The target is a T9SS type A sorting domain-containing protein from Arachidicoccus ginsenosidivorans.

Target sequence: MIQLKAISSIFSIKAYPNPAHDFVNLHLNGVSSPKGKVFIIDLSGKVIKTQVITATDTKIDMAGLATGVYLLKYADGVHDARFRIIKK

Starting nanobody, numbered sequentially rather than by an antibody scheme: QVQLVESGGGLVQAGGSLRLSCAASRSTLSGYPIGWYRQAPGKQRELVADIITPGNINYADSVKGRFTIARDNAKNTAYLQMNSLKPEDTAVYYCNAFSLRLPNSDLWGQGTQVTVSS

Folding the sequences together gives this model.
């Protein structure tokens, strides 16, 4: 496996808490007016929820989801990130 | 040991086309999310395109309408068709695959250089 070399970056994103009960907070650094989406994807690869992201701090509602492991994928056309979230 | 190998890069004039291939050895890519990333000198790596599921295919805004990601499970290969190439597309292109189930499962290829001259 070949790693990409790190370069200086001001964009970052955090997702917490993990494990999550009712929600996951997304916190974006390095962007003032995000225009993105988060996809919540189950282990079968099914997109079960899509949420538009327009603020640097957003709560992602997890309350109706079954207990399990989910992939949260953020994308805005320029930045991307993936988070493995354990829902309780 | 699973390896991803990119091919199909090279030098092309602006407006031209290239098709990148990503082959996996010793394991199937079928059912795994796959993607193409690129990194130009002095820039952060960026997503170009990915297939998370057949119904979830994503493109960077800068390549929408010009690039197409595809997979061929029979050949165990992912492709990136790049049309209407611009000098701004010059970068090393990397193939990525990962497991939805397993943490820290990302596999990366060595990269293939694409250079677009004006």

Every structure and binding outcome described here is a computational prediction, not a measurement.

## Variant 1: N56W+N58F

N56W+N58F, two changes in CDR2, underperforms the starting sequence in silico. The original asparagines only graze the target, Asn56 at Val47 and Asn58 at Lys73. Both new rings rest against target Phe39, and Phe58 also reaches Ala75.

The nanobody shifts, gaining CDR1 contacts with target Ile41, Leu43 and Gly45, while its Leu47, Thr53 and Asp61 lose their packing against target Asp80, Gly45 and Gly77, respectively. That trade may cost more than the rings provide. Neither change is kept.

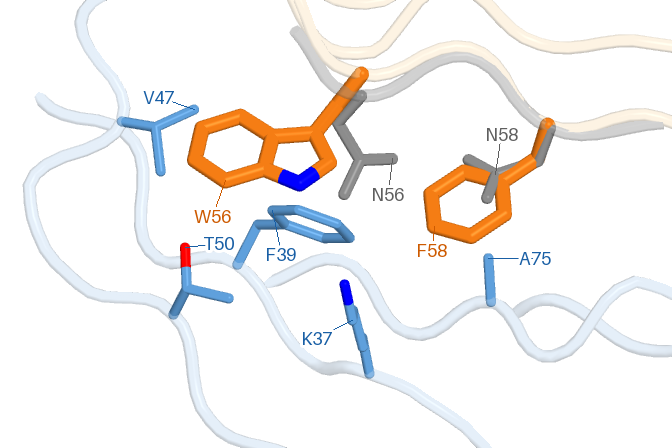
N56W+N58F near target Phe39, Val47 and Ala75, with the old binder laid onto the new pose, old side chains in gray, new ones in orange and target residues in blue. Only one of the repeated predictions is pictured each time, with dashes for its possible hydrogen bonds; the text counts only contacts that most of the models share.

## Variant 2: P33L+N56Y

P33L+N56Y gives a predicted gain over the starting sequence. In CDR1, Pro33 has no consistent contact, whereas Leu33 lies against target Lys73. In CDR2, Tyr56 replaces a glancing contact with packing against target Phe39, Ile41, Val47 and Lys73, plus a hydrogen bond to that lysine. The pose shifts, and binder Phe98 picks up target Arg84.

Tyrosine plausibly suits this site because it offers a ring to the hydrophobic patch and a hydroxyl to the charged neighbour, although the two changes cannot be credited separately. This variant becomes the parent sequence.

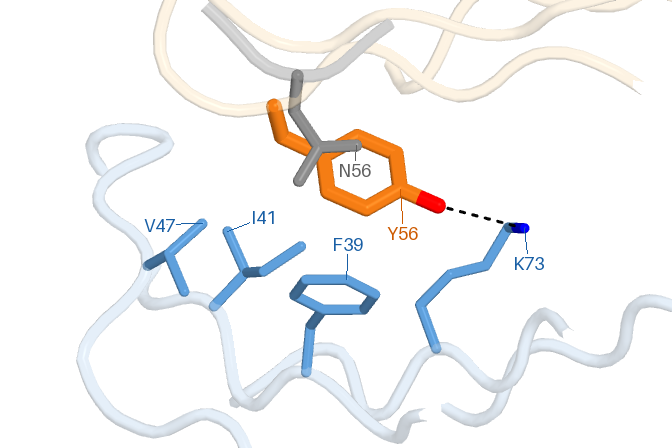
N56Y beside target Phe39, Ile41, Val47 and Lys73.

## Variant 3: T53N

With T53N in CDR2, the modelled interaction gets stronger. Thr53 simply rests against target Gly45, while Asn53 forms a hydrogen bond to its backbone. Glycine has no side chain to grip, so an amide that engages the main chain is probably the better partner. Binder Leu100 loses a contact with target Leu43, apparently an affordable cost. T53N joins the parent sequence.

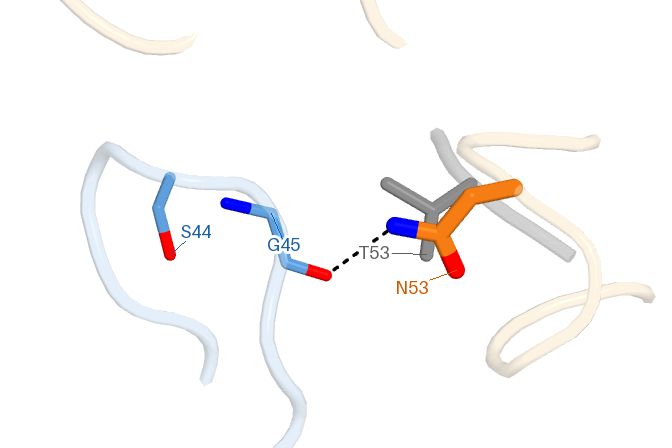
T53N next to target Ser44 and Gly45.

## Variant 4: L100W

L100W in CDR3 makes the nanobody more likely to bind, by the model. Leu100 packs against target Leu71. Trp100 keeps that contact and extends to target Ile41, Asp42, Gly45, Tyr70 and Arg84. It also hydrogen-bonds to the backbone of Asp42 and, through its own backbone, to Arg84.

Contacts with target Arg84 rearrange: binder Arg101 gains a backbone hydrogen bond, Ser99 and Leu102 lose theirs, and Phe98 no longer packs there. The likely advantage is that a broad indole, with its hydrogen-bond donor, spans strand and loop surface that leucine cannot cover. The change is carried forward.

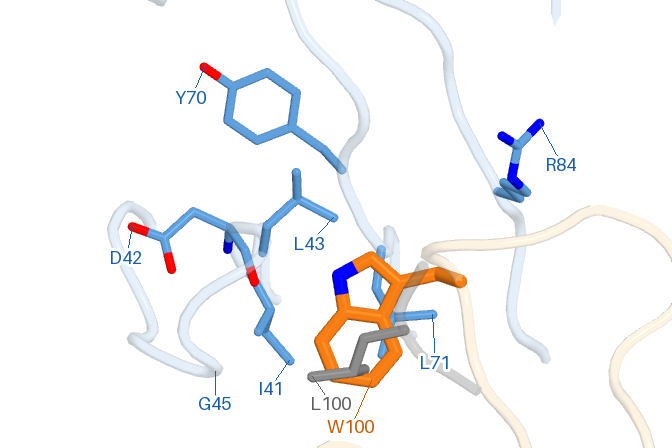
L100W among target Ile41, Asp42, Leu43, Gly45, Tyr70, Leu71 and Arg84.

## Variant 5: R101D

R101D in CDR3 leaves predicted binding about level with the parent sequence. Arg101 packs against target Leu43, hydrogen-bonds to its backbone and uses its own backbone to bond with target Arg84. Asp101 retains only the packing.

Binder Phe98 and Ser99 regain contacts with Arg84, while hydrogen bonds from binder Trp100 to Arg84 and from binder Tyr37 to target Asp80 disappear. Tolerance of a charge reversal suggests that the positive charge at position 101 is not essential. The parent sequence keeps arginine.

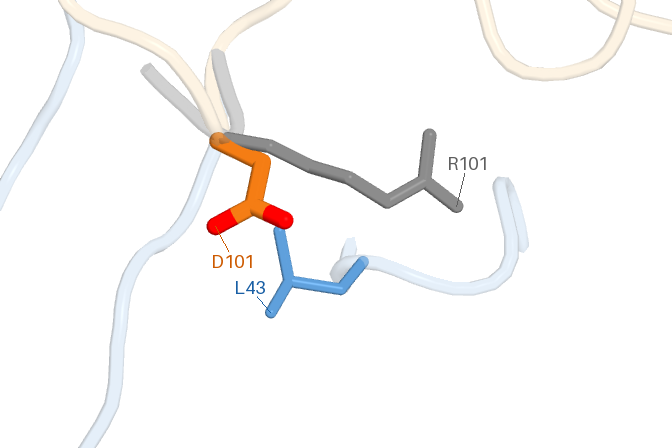
R101D alongside target Leu43.

## Variant 6: L33V+G55D

L33V+G55D brings a predicted loss. The shorter Val33 in CDR1 gives up leucine's contact with target Lys73 and only brushes Leu71. In CDR2, Gly55 lies just within reach of target Val47, and Asp55 finds no lasting partner.

Binder Ile52 also loses target Gly45, binder Tyr37 loses its bond to Asp80, and Trp100 exchanges target Arg84 for Leu43. Either reduced reach at position 33 or the loss of glycine's flexibility could be responsible. Both changes are dropped.

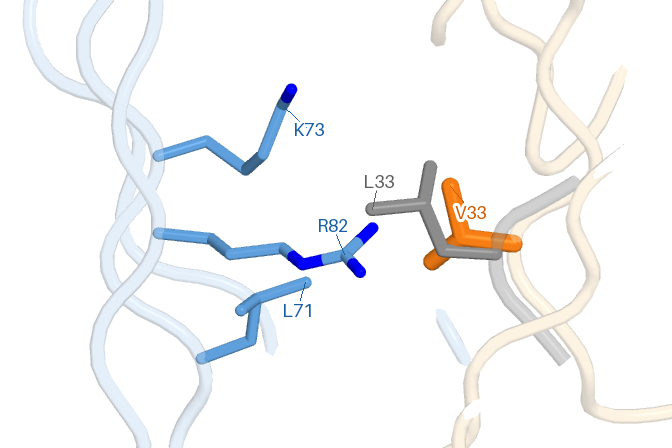
L33V with target Leu71, Lys73 and Arg82.

## Variant 7: F98L

F98L in CDR3 performs about as well as the parent sequence in silico. Phe98 lies against target Leu71 and Arg82, while Leu98 holds only Arg82. Binder Trp100 again trades its packing against target Arg84 for Leu43. A smaller hydrophobic side chain seems sufficient here, but it offers no advantage and Phe98 stays.

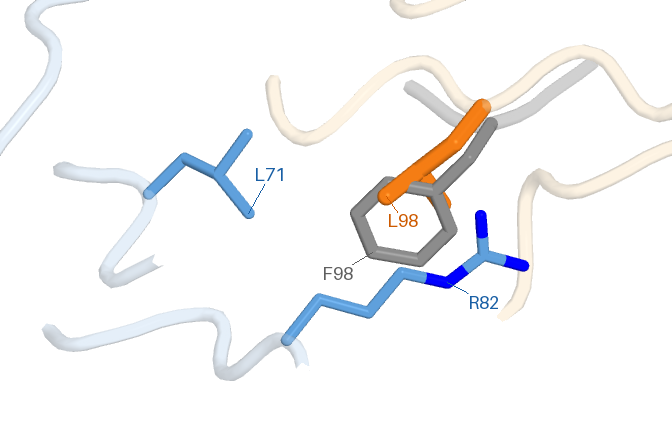
F98L next to target Leu71 and Arg82.

## Variant 8: N58W

The modelled interaction gets weaker with N58W in CDR2. Asn58 makes only marginal contact with target Lys73 and Ala75, whereas Trp58 settles against Phe39 and Ala75. Nothing is lost elsewhere, so the contacts do not explain the result. Together with variant 1, which carries Phe58, it suggests that aromatic bulk is unwelcome here even when it adds packing. Asn58 is retained.

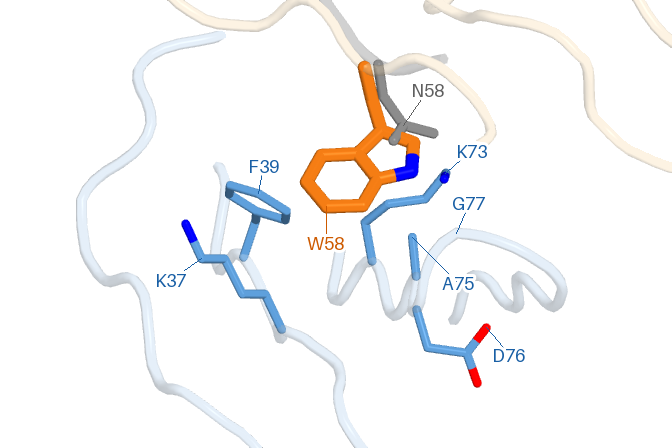
N58W near target Phe39, Lys73, Ala75 and neighbouring residues.

## Variant 9: D50A+F98Y

D50A+F98Y produces a large predicted loss. In the parent sequence, Asp50 of CDR2 forms a salt bridge with target Lys73, and Phe98 of CDR3 sits against target Leu71 and Arg82. The variant cannot be placed reliably on the target, so its contacts are unknown.

Alanine cannot form the salt bridge, which is a plausible cause, but the added hydroxyl of Tyr98 may also be hard to accommodate. Neither change is adopted.

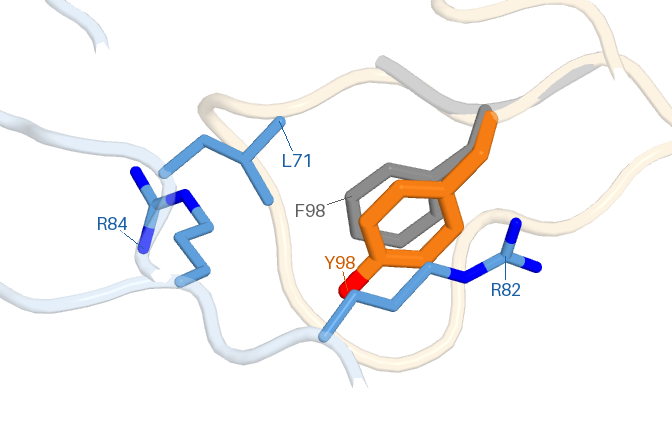
F98Y near target Leu71, Arg82 and Arg84, with the variant laid onto the earlier design's pose.

## Variant 10: D50Y+I52P

With D50Y+I52P, both in CDR2, the nanobody is far less likely to bind, by the model. Again no dependable arrangement of the complex emerges. The changes remove the charge that pairs with target Lys73 and the isoleucine that covers target Ile41 and Gly45, and proline may also distort the binder's backbone.

Loss of Asp50 is shared with variant 9, which points toward the salt bridge without isolating it. The parent sequence is unchanged.

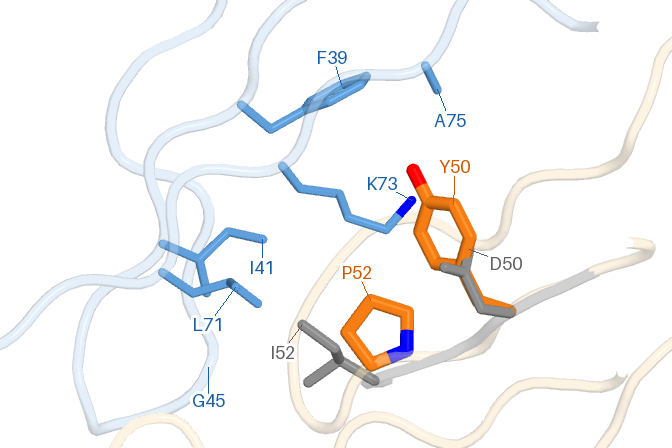
D50Y+I52P laid onto the earlier design's pose, near target Phe39, Ile41, Gly45, Leu71 and Lys73.

## Variant 11: F98S+R101Y

F98S+R101Y in CDR3 underperforms by a wide margin in silico. Ser98 replaces phenylalanine's packing against target Leu71 and Arg82 with hydrogen bonds to Arg82 and Arg84. Tyr101 still touches target Leu43 but lacks arginine's hydrogen bonds.

Binder Tyr37 loses its bonds to target Asp80 and Arg82, Trp100 swaps packing against target Asp42 for Leu43, and Ser99 gains a backbone bond to target Arg84. Since Leu98 and Asp101 are each tolerated, missing hydrophobic bulk at position 98 is a reasonable suspect, though Tyr101 may contribute. The pair is discarded.

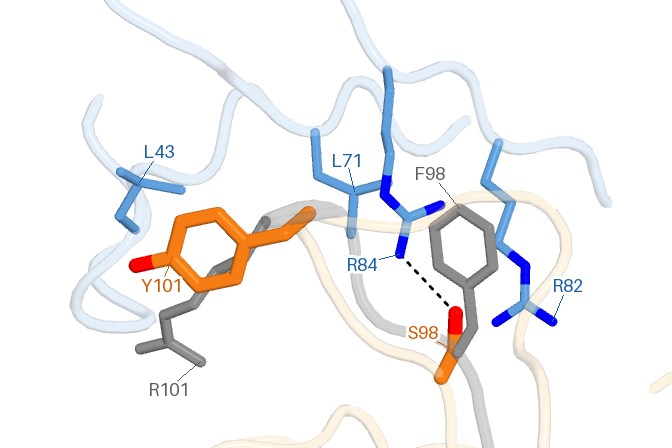
F98S+R101Y with target Leu43, Leu71, Arg82 and Arg84.

## Variant 12: L102S

L102S in CDR3 gives neither a predicted gain nor a loss. Leucine and serine both merely skim target Arg84, so the hydrophobic side chain appears to contribute little. The parent sequence keeps Leu102.

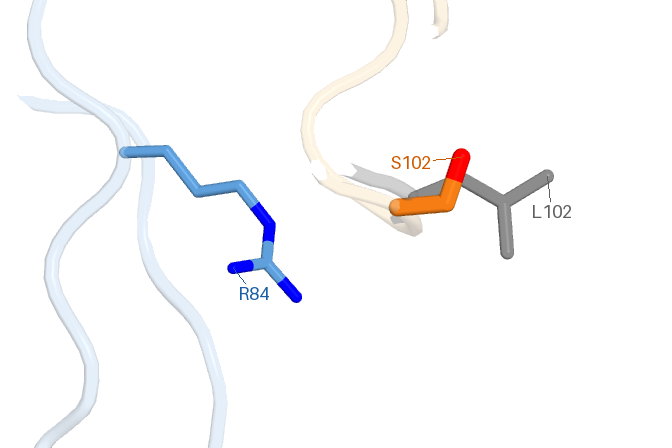
L102S near target Arg84.

## Variant 13: L102Q

With L102Q, the modelled interaction is essentially unchanged. Glutamine has more reach than serine and could accept a hydrogen bond, yet like leucine it only grazes target Arg84. It is not carried forward.

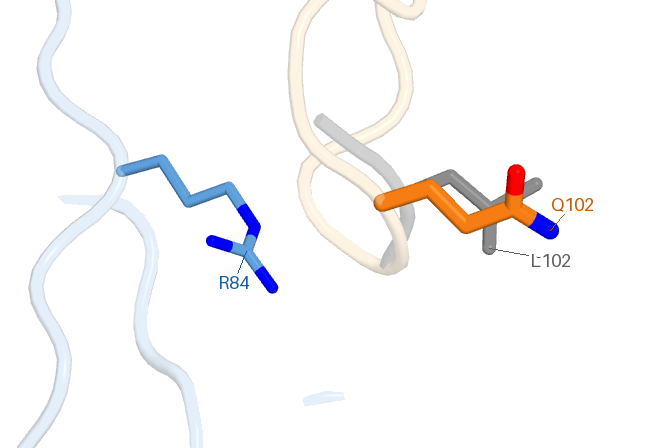
L102Q beside target Arg84.

## Variant 14: L102E

L102E is about as likely to bind as the parent sequence, by the model. Glutamate could in principle pair with target Arg84, but the contact stays marginal and no salt bridge appears. A nearby opposite charge seems insufficient without suitable geometry, and Leu102 remains.

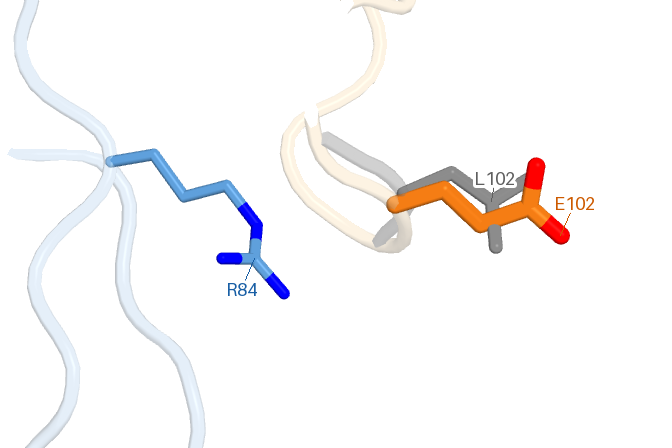
L102E and target Arg84.

## Variant 15: L102I

L102I roughly matches the parent sequence in silico. Moving the side chain's branch point leaves the same faint contact with target Arg84, consistent with a position at the edge of the interface. The change is not kept.

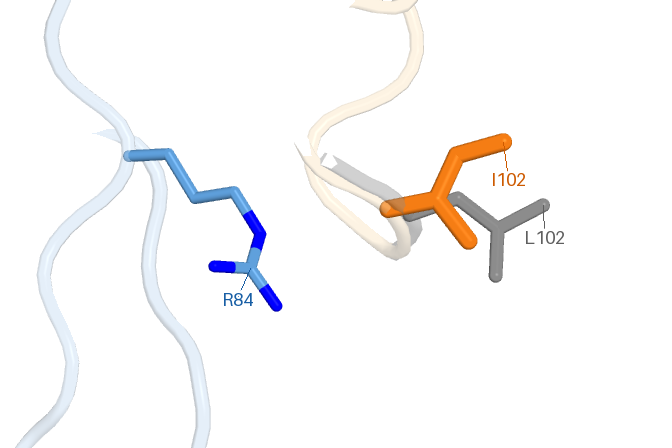
L102I shown with target Arg84.

## Variant 16: I52Y+G55F

The modelled interaction gets much weaker with I52Y+G55F in CDR2. Ile52 packs against target Ile41 and Gly45. Tyr52 leaves Ile41, lies along target Ser44 and Gly45, and hydrogen-bonds to the backbone of Leu43. Phe55, like the glycine it replaces, hardly reaches target Val47.

Binder Asn53 moves its hydrogen bond from the backbone of target Gly45 to that of Ser44. Binder Leu33 and Tyr37 lose target Lys73 and Asp80, respectively, while Trp100 gains Leu43. The larger side chains may disturb the fit of CDR2, though their effects cannot be separated. Both are rejected.

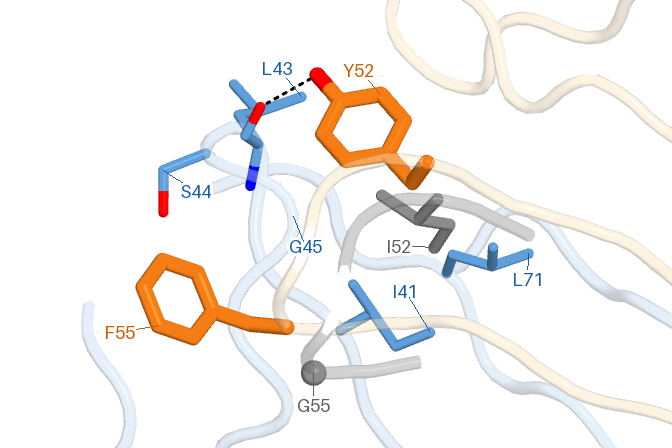
I52Y+G55F near target Ile41, Leu43, Ser44, Gly45 and Leu71.

## The resulting design

The best design is variant 4, which combines P33L+T53N+N56Y+L100W. It far outperforms the starting nanobody in silico, and its interface is predicted with confidence.

Final sequence: QVQLVESGGGLVQAGGSLRLSCAASRSTLSGYLIGWYRQAPGKQRELVADIINPGYINYADSVKGRFTIARDNAKNTAYLQMNSLKPEDTAVYYCNAFSWRLPNSDLWGQGTQVTVSS

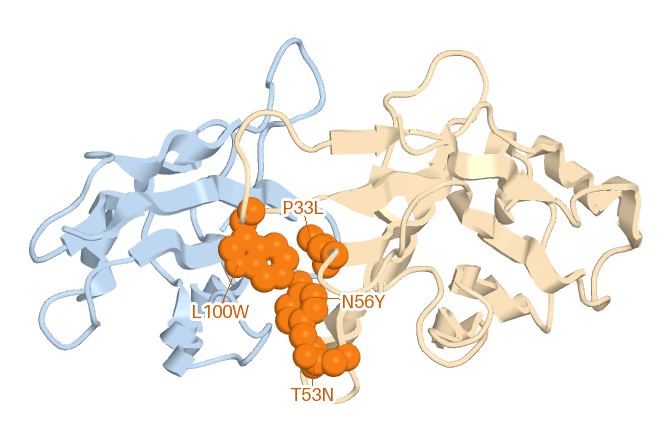
The whole final complex, with the target in pale blue, the binder in pale orange and side chains that differ from the start as orange spheres.

## What this target wants from a binder

The predictions favor hydrophobic cover over target Phe39, Ile41 and Leu71, combined with hydrogen bonds to the backbone of the target loop from Asp42 to Gly45. Binder Trp100 does both and Asn53 adds a bond to that loop, and each is supported by a single change. Leu33 and Tyr56 are favored as a pair around target Lys73, where the acidic Asp50 also appears important. Binder position 98 seems to need a hydrophobic side chain, either phenylalanine or leucine, and Ile52 is best kept against target Ile41 and Gly45.

The modelled interface also has a polar side. Target Arg82 meets binder Tyr37, Asn96 and Asp106, target Asp80 meets binder Tyr37 and Leu47, and target Gly77 meets binder Asp61. These binder positions are never varied, so their importance is inferred from contacts alone.

The predictions argue against tryptophan at binder position 58, and possibly against other aromatics there. On the weaker evidence of paired changes, they also discourage removing Asp50, replacing Gly55, shortening Leu33, putting proline or tyrosine at 52, or putting serine at 98. Position 101 tolerates aspartate and position 102 tolerates every replacement tried, but neither yields a predicted gain.